An antibody Fv against a helical patch of dephospho-CoA kinase

The surface covered by this antibody was a patch of helices and adjoining loops, where hydrophobic side chains lay among charged ones. It belonged to dephospho-CoA kinase from Hyphomicrobiales, the enzyme that completes the synthesis of coenzyme A.

The target sequence was: MKIIGLTGSIAMGKSTTASFFKQAGIPVFSADEAVQQLYKSNPTVSLIARIFPDVVENGRVNNQELSKILAKDHEKLQILEKTIHPLVRKKEQKFIEKARQQGKELVVLDIPLLFETKSESRVDSVVVVSAPPEIQKKRAMSRPNMSEEKFAILNNRQMSDEEKKERADFVIDTGKDLEDTRKQVLHVIKKLSKDPSLKN

The starting Fv was: VH: EVQLVQSGGDLVQPGGSLRLSCAVSGFTLRRQAMTWVRQAPGRGLEWVSLIVGKNTIEYADSVKGRFTISRDNSKNTLYLQMNSLRVEDTAVYYCARYNTNTPGGLGLDYWGQGTLVTVSS VL: DIQMTQSPSALSASVGDRVTITCQASQDIYDRLNWYQQKPGKAPKLLIYDASNLHTGVPSRFSGGGSGTDFTFTISSLQPEDIATYYCHQYLGWTETFGQGTKVELK

This is the structural model for those sequences.
Amino acid sequence: MKIIGLTGSIAMGKSTTASFFKQAGIPVFSADEAVQQLYKSNPTVSLIARIFPDVVENGRVNNQELSKILAKDHEKLQILEKTIHPLVRKKEQKFIEKARQQGKELVVLDIPLLFETKSESRVDSVVVVSAPPEIQKKRAMSRPNMSEEKFAILNNRQMSDEEKKERADFVIDTGKDLEDTRKQVLHVIKKLSKDPSLKN
Amino acid sequence: EVQLVQSGGDLVQPGGSLRLSCAVSGFTLRRQAMTWVRQAPGRGLEWVSLIVGKNTIEYADSVKGRFTISRDNSKNTLYLQMNSLRVEDTAVYYCARYNTNTPGGLGLDYWGQGTLVTVSS
Amino acid sequence: DIQMTQSPSALSASVGDRVTITCQASQDIYDRLNWYQQKPGKAPKLLIYDASNLHTGVPSRFSGGGSGTDFTFTISSLQPEDIATYYCHQYLGWTETFGQGTKVELK
């Protein structure tokens, strides 16, 4: 079984690309969805309570207040991410084991900060999703609560799109129509399923 | 400078009551994660209670229903009200703080000096 | 309840010796485990938090490792001031548990 790492900068069409992998029958693990699920349950709630006691009432986390704190304090954001990281890794490992038991040939790990967290060693191939900068900016600006200033800050905290593409085994260009993106996904699936000699 | 100064330890009879105090300085007690830990003579450490945030409180099964953790934010003081005391509650009681302000993560980084509670007839 | 089994209950060692203490949890606690040092008549002192991270001001001869259910605490070269009782502590969820302690003595 081969493990694909799917990544890309903000607003590059990663979720659409992930859905095309799913539609082709490839299991996809979303790190962002795993984190959101963890925030709703123990042990994460009890850990958040100890780190950020101001956001906890009657054993429950106020997610709006937590988001405000994390937006203002990068050190606290780093503490929370480091604290939750082992929990996310456990969910990921269980996902991979389940796919292997089911005899799956490929799985996708959707890891937004794959390079920034040095996660390349956990995957067999890296797929980067990219779009022209003007399309990326247009997509980002269509999101609620996004501004040009906020977009620039978020984009500057990540590895550049050019550097990501240089390190990738495959690049999926989402700058055209959805059918073009889907065909590129199918090409990646075909290439990885039938050519193990390229992995040597 | 962070300090936790404890008081209220005494000799009491079984079935009696006692309130322990933990006055804090160098940080704001309000909503802070705080714990009580006890140590019977010659024995190991035993967790007693946790208070965190607004009204999030937990107890060890051995004290549930008999002990009440609370705090008075105006006095920056943590309390442990102990009712229906038993001989097995005899211990040194410590208050302690979870570290929440460092890149260092979660540990009980500051402890009170301990106060002795003796329950005997 | 999560039980913490600490081993050994006591040990004797010479100055300069490597000392290893183990702690086993009854269920997966990830890395939610701390280590404390306690000297007679004193409050416990935090040494290691979250399995392997050295608390500020703690000498580098102290270290911790492991995850899940099996954890180790090591003193690479025992010093006279390290004579104490050592406790592991889990804080997964809302309830907490300490190991029974390991008394470290000079031989």

All structures and effects on binding here came from prediction, and none was measured. Numbering runs sequentially along each chain. Antibody residues carry VH or VL, and residues without a prefix belong to the target.

At the start, VH Y98, VH L106 and VL Y91 surrounded R50, which formed a salt bridge with VL E96. The first two VH loops covered the stretch from A49 to G59, while the first VL loop reached L47, L87 and K90.

The first variant combined V to N at VH position 52 with Y to E at VL position 30, and was predicted to destabilize the complex. VH V52 had rested against A49 and P53, and VL Y30 against L87 and K90. Both swaps put polar groups on largely nonpolar surfaces, a plausible cost, but the variant could not be placed reliably and neither swap could be singled out.

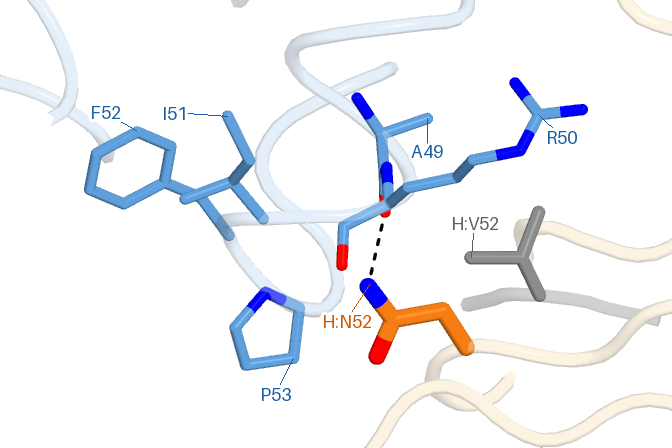
V to N at VH position 52 near A49, R50 and P53, with the old side chain gray, the new one orange and target residues blue. These views use one predicted model apiece and draw its polar contacts as dashes; a bond that most other predictions lack is treated as absent in the text.

R to H at VH position 30 was predicted to stabilize the complex. The arginine had formed a salt bridge with D54, whereas the histidine only grazed P53 and D54. Elsewhere, VL Y30 gained contact with P86 and VL W94 a hydrogen bond to N42, while VH R31 lost contact with P53. The benefit may have come from a small resettling of the Fv. This became the best design so far.

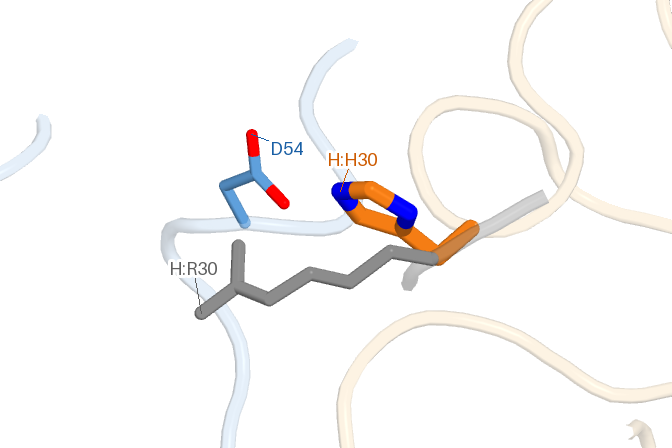
R to H at VH position 30, with D54.

Pairing V to Q at VH position 52 with R to H at VL position 32 was predicted to destabilize the complex severely. The valine had covered A49 and P53, and the arginine had lain along L47 and T83, hydrogen bonding to the T83 backbone. No trustworthy pose emerged. Glutamine may have been too polar, or histidine too short.

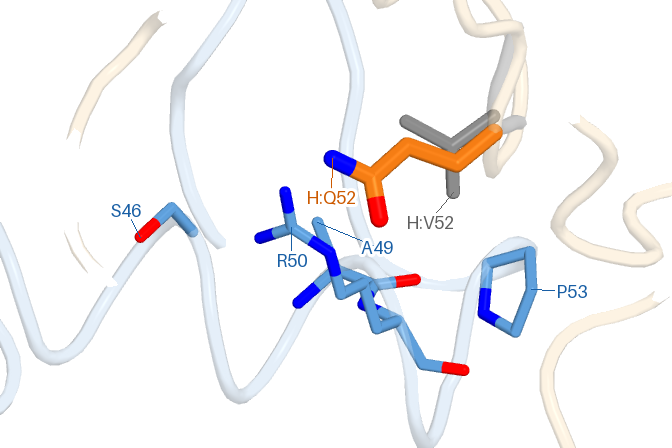
V to Q at VH position 52, with the variant laid onto the earlier pose beside A49, R50 and P53.

With Y to F at VL position 30, predicted stability was essentially unchanged. Phenylalanine met P86, L87 and K90 just as tyrosine had, suggesting that the ring did the work and the hydroxyl was dispensable. Tyrosine stayed.

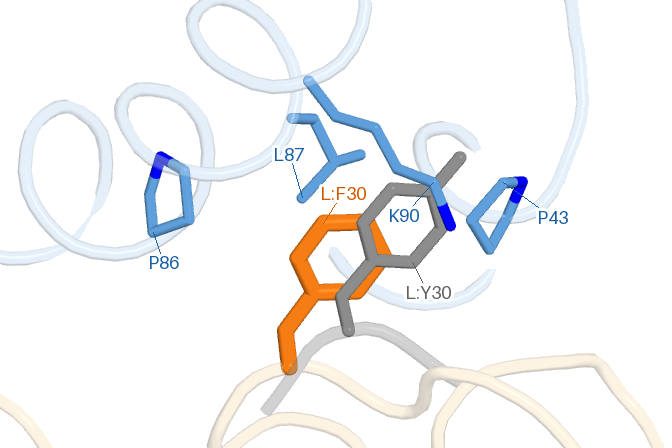
Y to F at VL position 30, with P86, L87 and K90.

G to D at VH position 104 likewise left predicted stability about where it was. The glycine had brushed I79 and K82, and the aspartate found no lasting partner, so its charge apparently added little. The swap was not kept.

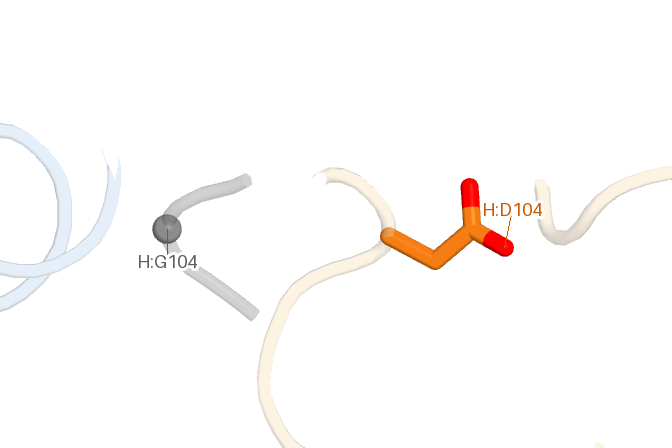
G to D at VH position 104, with the old binder laid onto the new pose and no target residue near enough to draw.

The next variant carried K to R at VH position 54, D to W at VL position 28 and D to G at VL position 31. It was predicted to destabilize the complex. VH R54 improved on the lysine's faint contacts, lying against E57 and making a backbone hydrogen bond with V56. However, VL W28 replaced a salt bridge to K90 with simple packing, and VL G31 gave up a light touch on P86. The salt bridge from VH R31 to D54 and the contact of VH T100 with I51 also went. Those losses may have outweighed the gains.

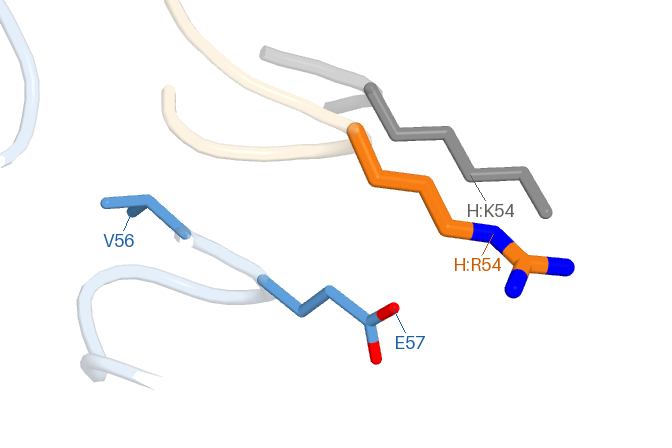
K to R at VH position 54, with V56 and E57.

T to L at VH position 56, together with Y to E at VL position 30 and R to K at VL position 32, was predicted to destabilize the complex greatly. The pose was too uncertain to read. Leucine lacked the hydroxyl that could bond to the G59 backbone, glutamate removed the ring from P86, L87 and K90, and lysine may not have reproduced arginine's hold on T83.

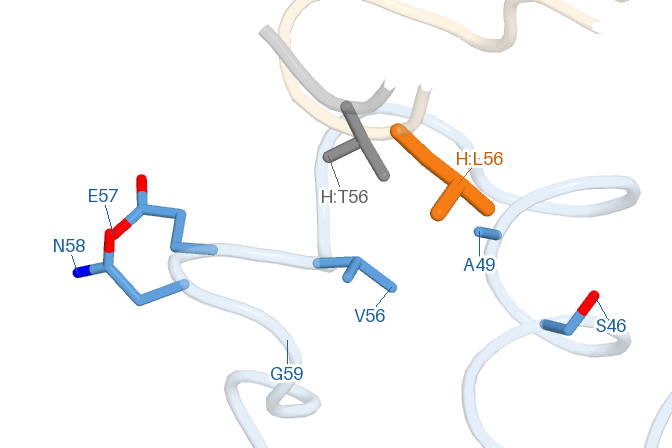
T to L at VH position 56, with E57, N58 and G59.

A variant with Q to A at VH position 32, P to N at VH position 103 and R to Y at VL position 32 was predicted to stabilize the complex. VH position 32 still only skimmed P53, and VH position 103 lost a marginal contact with I79. VL Y32 preserved the arginine's contacts with L47 and T83, including the hydrogen bond, and extended them to P86 and L87. A broad ring on that nonpolar surface was the likeliest explanation, although it was not tested alone. All three swaps entered the best design so far.

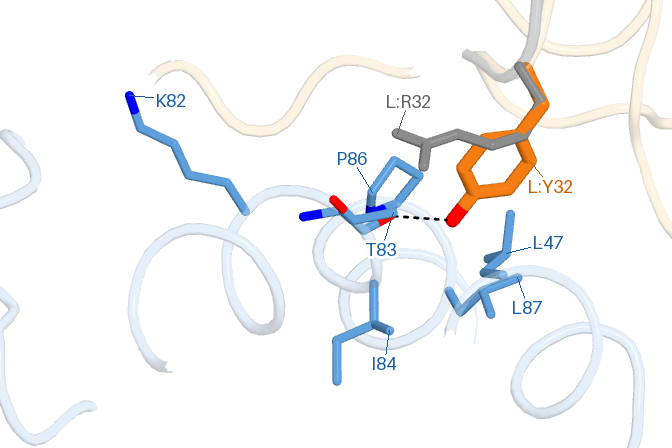
R to Y at VL position 32, with L47, T83, P86 and L87.

Y to K at VL position 30 was predicted to destabilize the complex sharply. In place of a ring covering P86, L87 and K90, it put a positive charge beside K90. VL D31 and VL Y32 both lost contact with P86, and VL Y32 lost its bond to T83. Repulsion and lost packing probably unsettled the loop together.

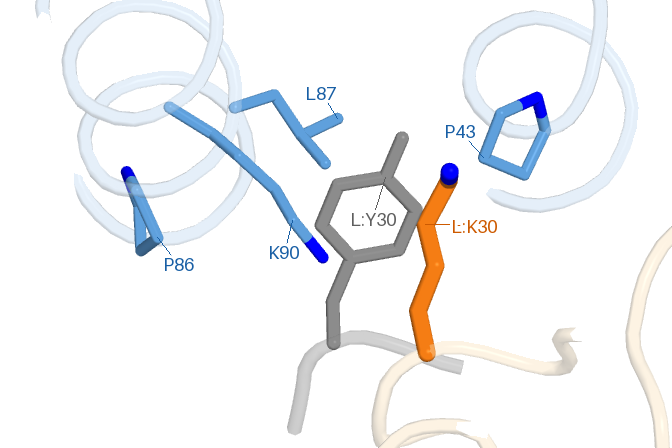
Y to K at VL position 30, with P86, L87 and K90.

Next came R to I at VH position 31, N to S at VH position 101 and Y to D at VL position 32, which were predicted to destabilize the complex heavily. No dependable structure resulted. Isoleucine could not replace the salt bridge to D54, and a small, charged aspartate seemed a poor substitute for the ring against L47, P86 and L87. VH N101 had only grazed I79.

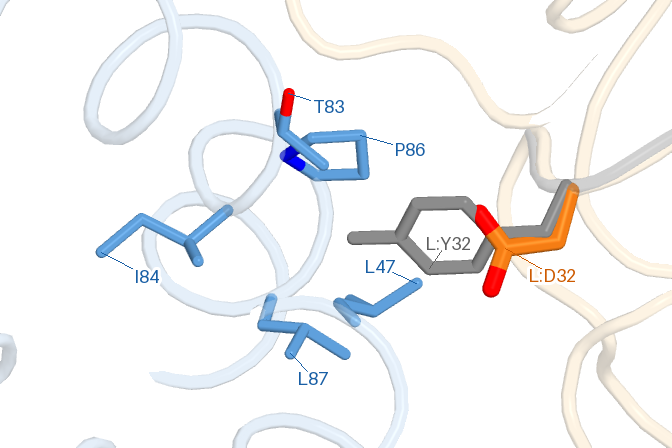
Y to D at VL position 32, with the variant laid onto the earlier pose beside L47, T83, P86 and L87.

Combining G to N at VH position 53, N to S at VH position 101 and L to I at VL position 92 made little difference to predicted stability. VH N53 turned light contacts with P53 and V56 into hydrogen bonds to their backbones, VH S101 still brushed I79, and VL I92 still covered P43. VL Y91 gained a backbone bond to R50, but VH R31 lost its salt bridge and VH T56 its bonds to N58 and G59. Gains and losses seemingly cancelled, and the swaps were set aside.

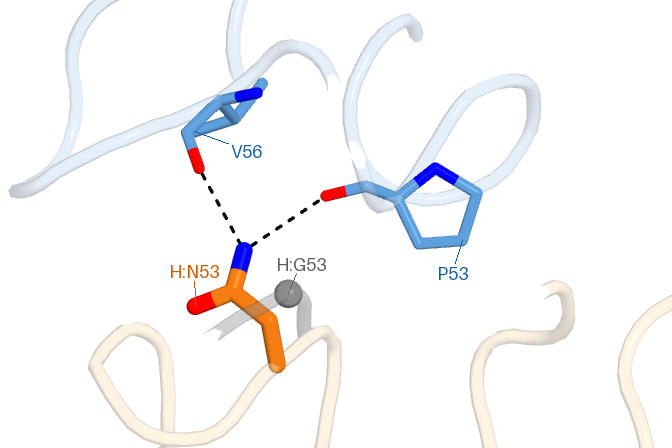
G to N at VH position 53, with P53 and V56.

N to Y at VH position 55 with Y to R at VL position 32 was predicted to destabilize the complex substantially. VH N55 had hydrogen bonded to N58, whereas the tyrosine merely skimmed E57, and neighboring VH T56 lost its bonds too. The restored VL R32 kept L47 and T83 but lacked the tyrosine's reach to P86 and L87 and its bond to T83. Either site could have contributed.

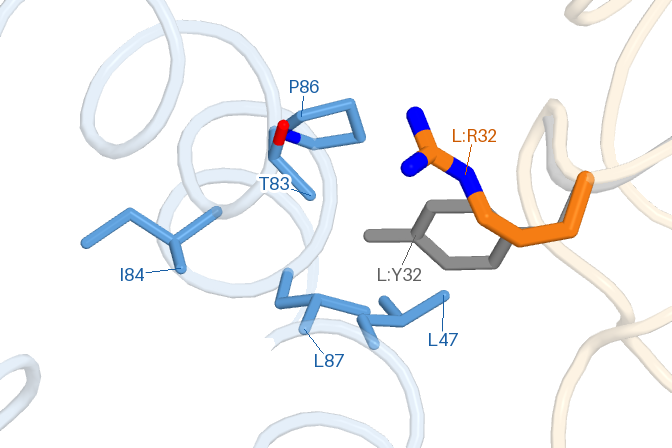
Y to R at VL position 32, with L47, T83, P86 and L87.

L to A at VH position 106 and D to K at VL position 31 were together predicted to stabilize the complex. Alanine kept the leucine's contact with R50 but gave up I51, while VH Y98 gained a hydrogen bond to R50 and VH T100 one to the I51 backbone. The smaller side chain may have let the loop settle closer. VL K31 retained the contact with P86 and added a bond to the K82 backbone. The credit could not be divided, and both swaps joined the best design so far.

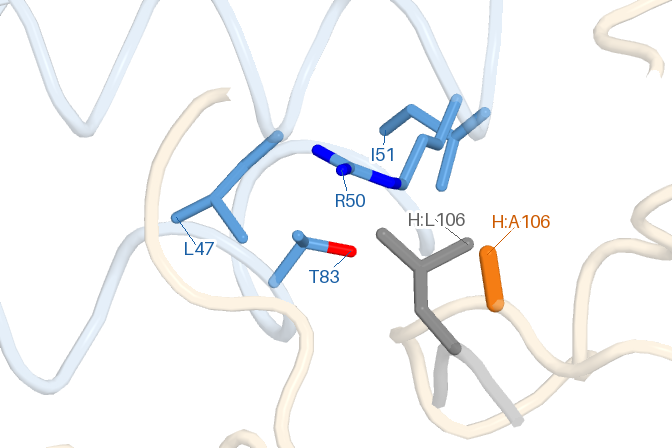
L to A at VH position 106, with L47, R50 and I51.

Y to R at VH position 98, G to M at VH position 104 and G to S at VL position 93 were predicted to destabilize the complex markedly. The variant had no reliable pose. Arginine replaced a ring that had bonded to R50, presumably bringing like charges together. Serine may have disturbed the backbone bonds from VL G93 to S46 and R50, while methionine added bulk near I79, K82 and T83.

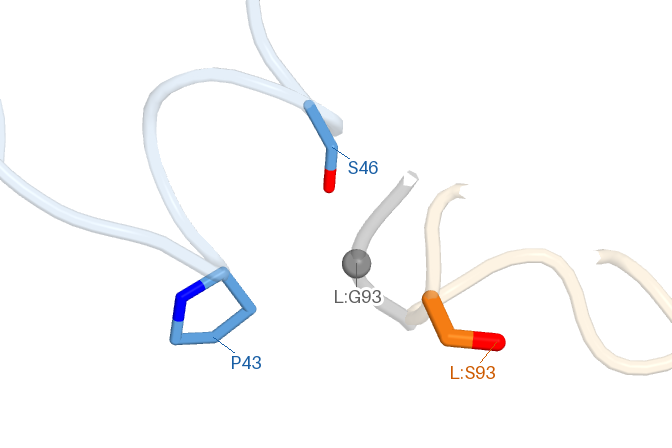
G to S at VL position 93, with P43 and S46.

On its own, G to L at VH position 104 was predicted to destabilize the complex strongly. Glycine had lightly touched I79, K82 and T83, but leucine made no persistent contact. VH T100 shifted toward P53, losing I79 and its bond to I51, and VH G105 lost its backbone bond to T83. Since aspartate had been tolerated in an earlier design, glycine was not always required. A bulky hydrophobic group may have displaced this version of the loop.

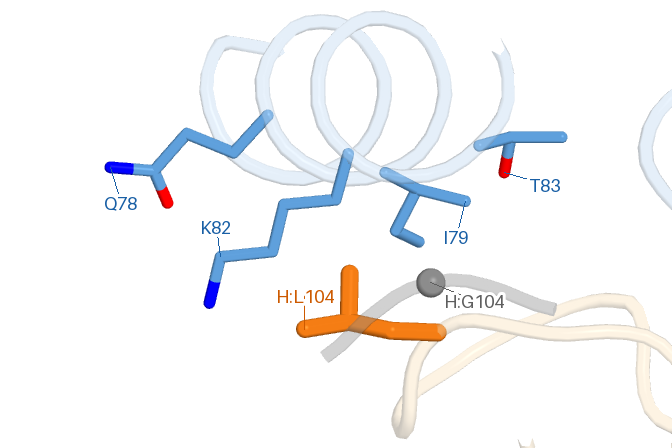
G to L at VH position 104, with I79, K82 and T83.

T to R at VH position 56 plus Y to R at VL position 91 was predicted to destabilize the complex by a wide margin. VH R56 only grazed G59, without the threonine's hydrogen bond. VL R91 still met L47 but lost the tyrosine's packing and backbone bond with R50, perhaps through charge repulsion. The contacts of VH T100 with I79 and VH G105 with T83 disappeared too.

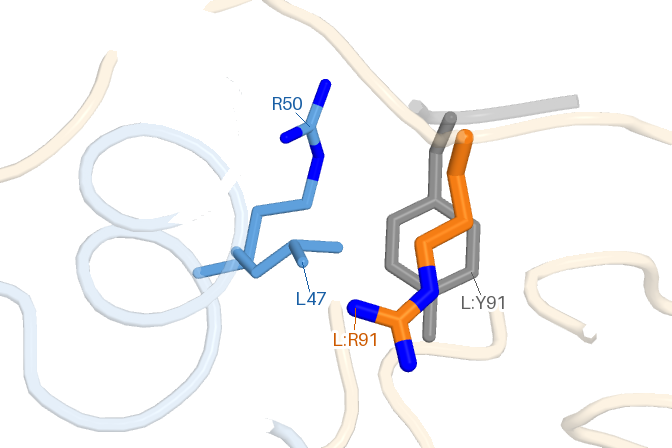
Y to R at VL position 91, with L47 and R50.

The best design overall carried VH H30, A32, N103 and A106, with VL K31 and Y32. It was predicted to form a far more stable complex than the starting Fv, with a confidently modelled interface.

Its sequence was: VH: EVQLVQSGGDLVQPGGSLRLSCAVSGFTLHRAAMTWVRQAPGRGLEWVSLIVGKNTIEYADSVKGRFTISRDNSKNTLYLQMNSLRVEDTAVYYCARYNTNTNGGAGLDYWGQGTLVTVSS VL: DIQMTQSPSALSASVGDRVTITCQASQDIYKYLNWYQQKPGKAPKLLIYDASNLHTGVPSRFSGGGSGTDFTFTISSLQPEDIATYYCHQYLGWTETFGQGTKVELK

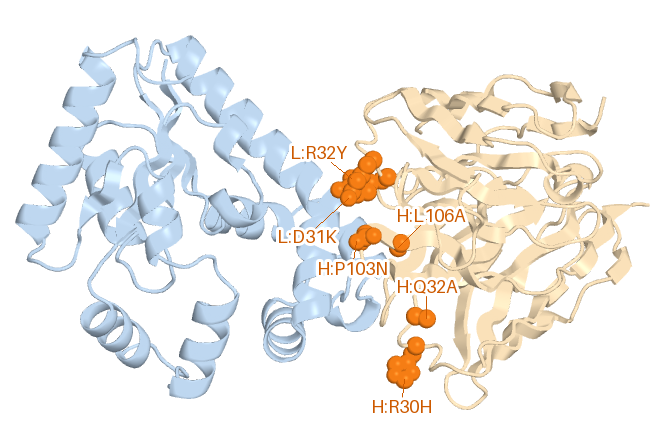
The whole final complex, with the target pale blue, the binder pale orange and the side chains that differ from the start as orange spheres.

Overall, the predictions favored enclosing R50 with tyrosines at VH 98 and VL 91, an acid at VL 96 and a small residue at VH 106. They favored aromatic rings at VL 30 and VL 32 over L47, P86 and L87, and nonpolar cover from VH V52 on A49 and P53. VL W94, never varied, lay across N42 to A49. Around this core, the best design bonded to the target's backbone through VH T56, VH T100, VH G105, VL K31, VL Y32 and VL G93, and paired VH R31 with D54.

The clearest things to avoid were lysine at VL 30, beside K90, and leucine at VH 104. With less certainty, because those swaps came in groups, the predictions also disfavored arginines next to R50, polar residues at VH 52, loss of the ring at VL 32 and large side chains at VH 55 or VH 56.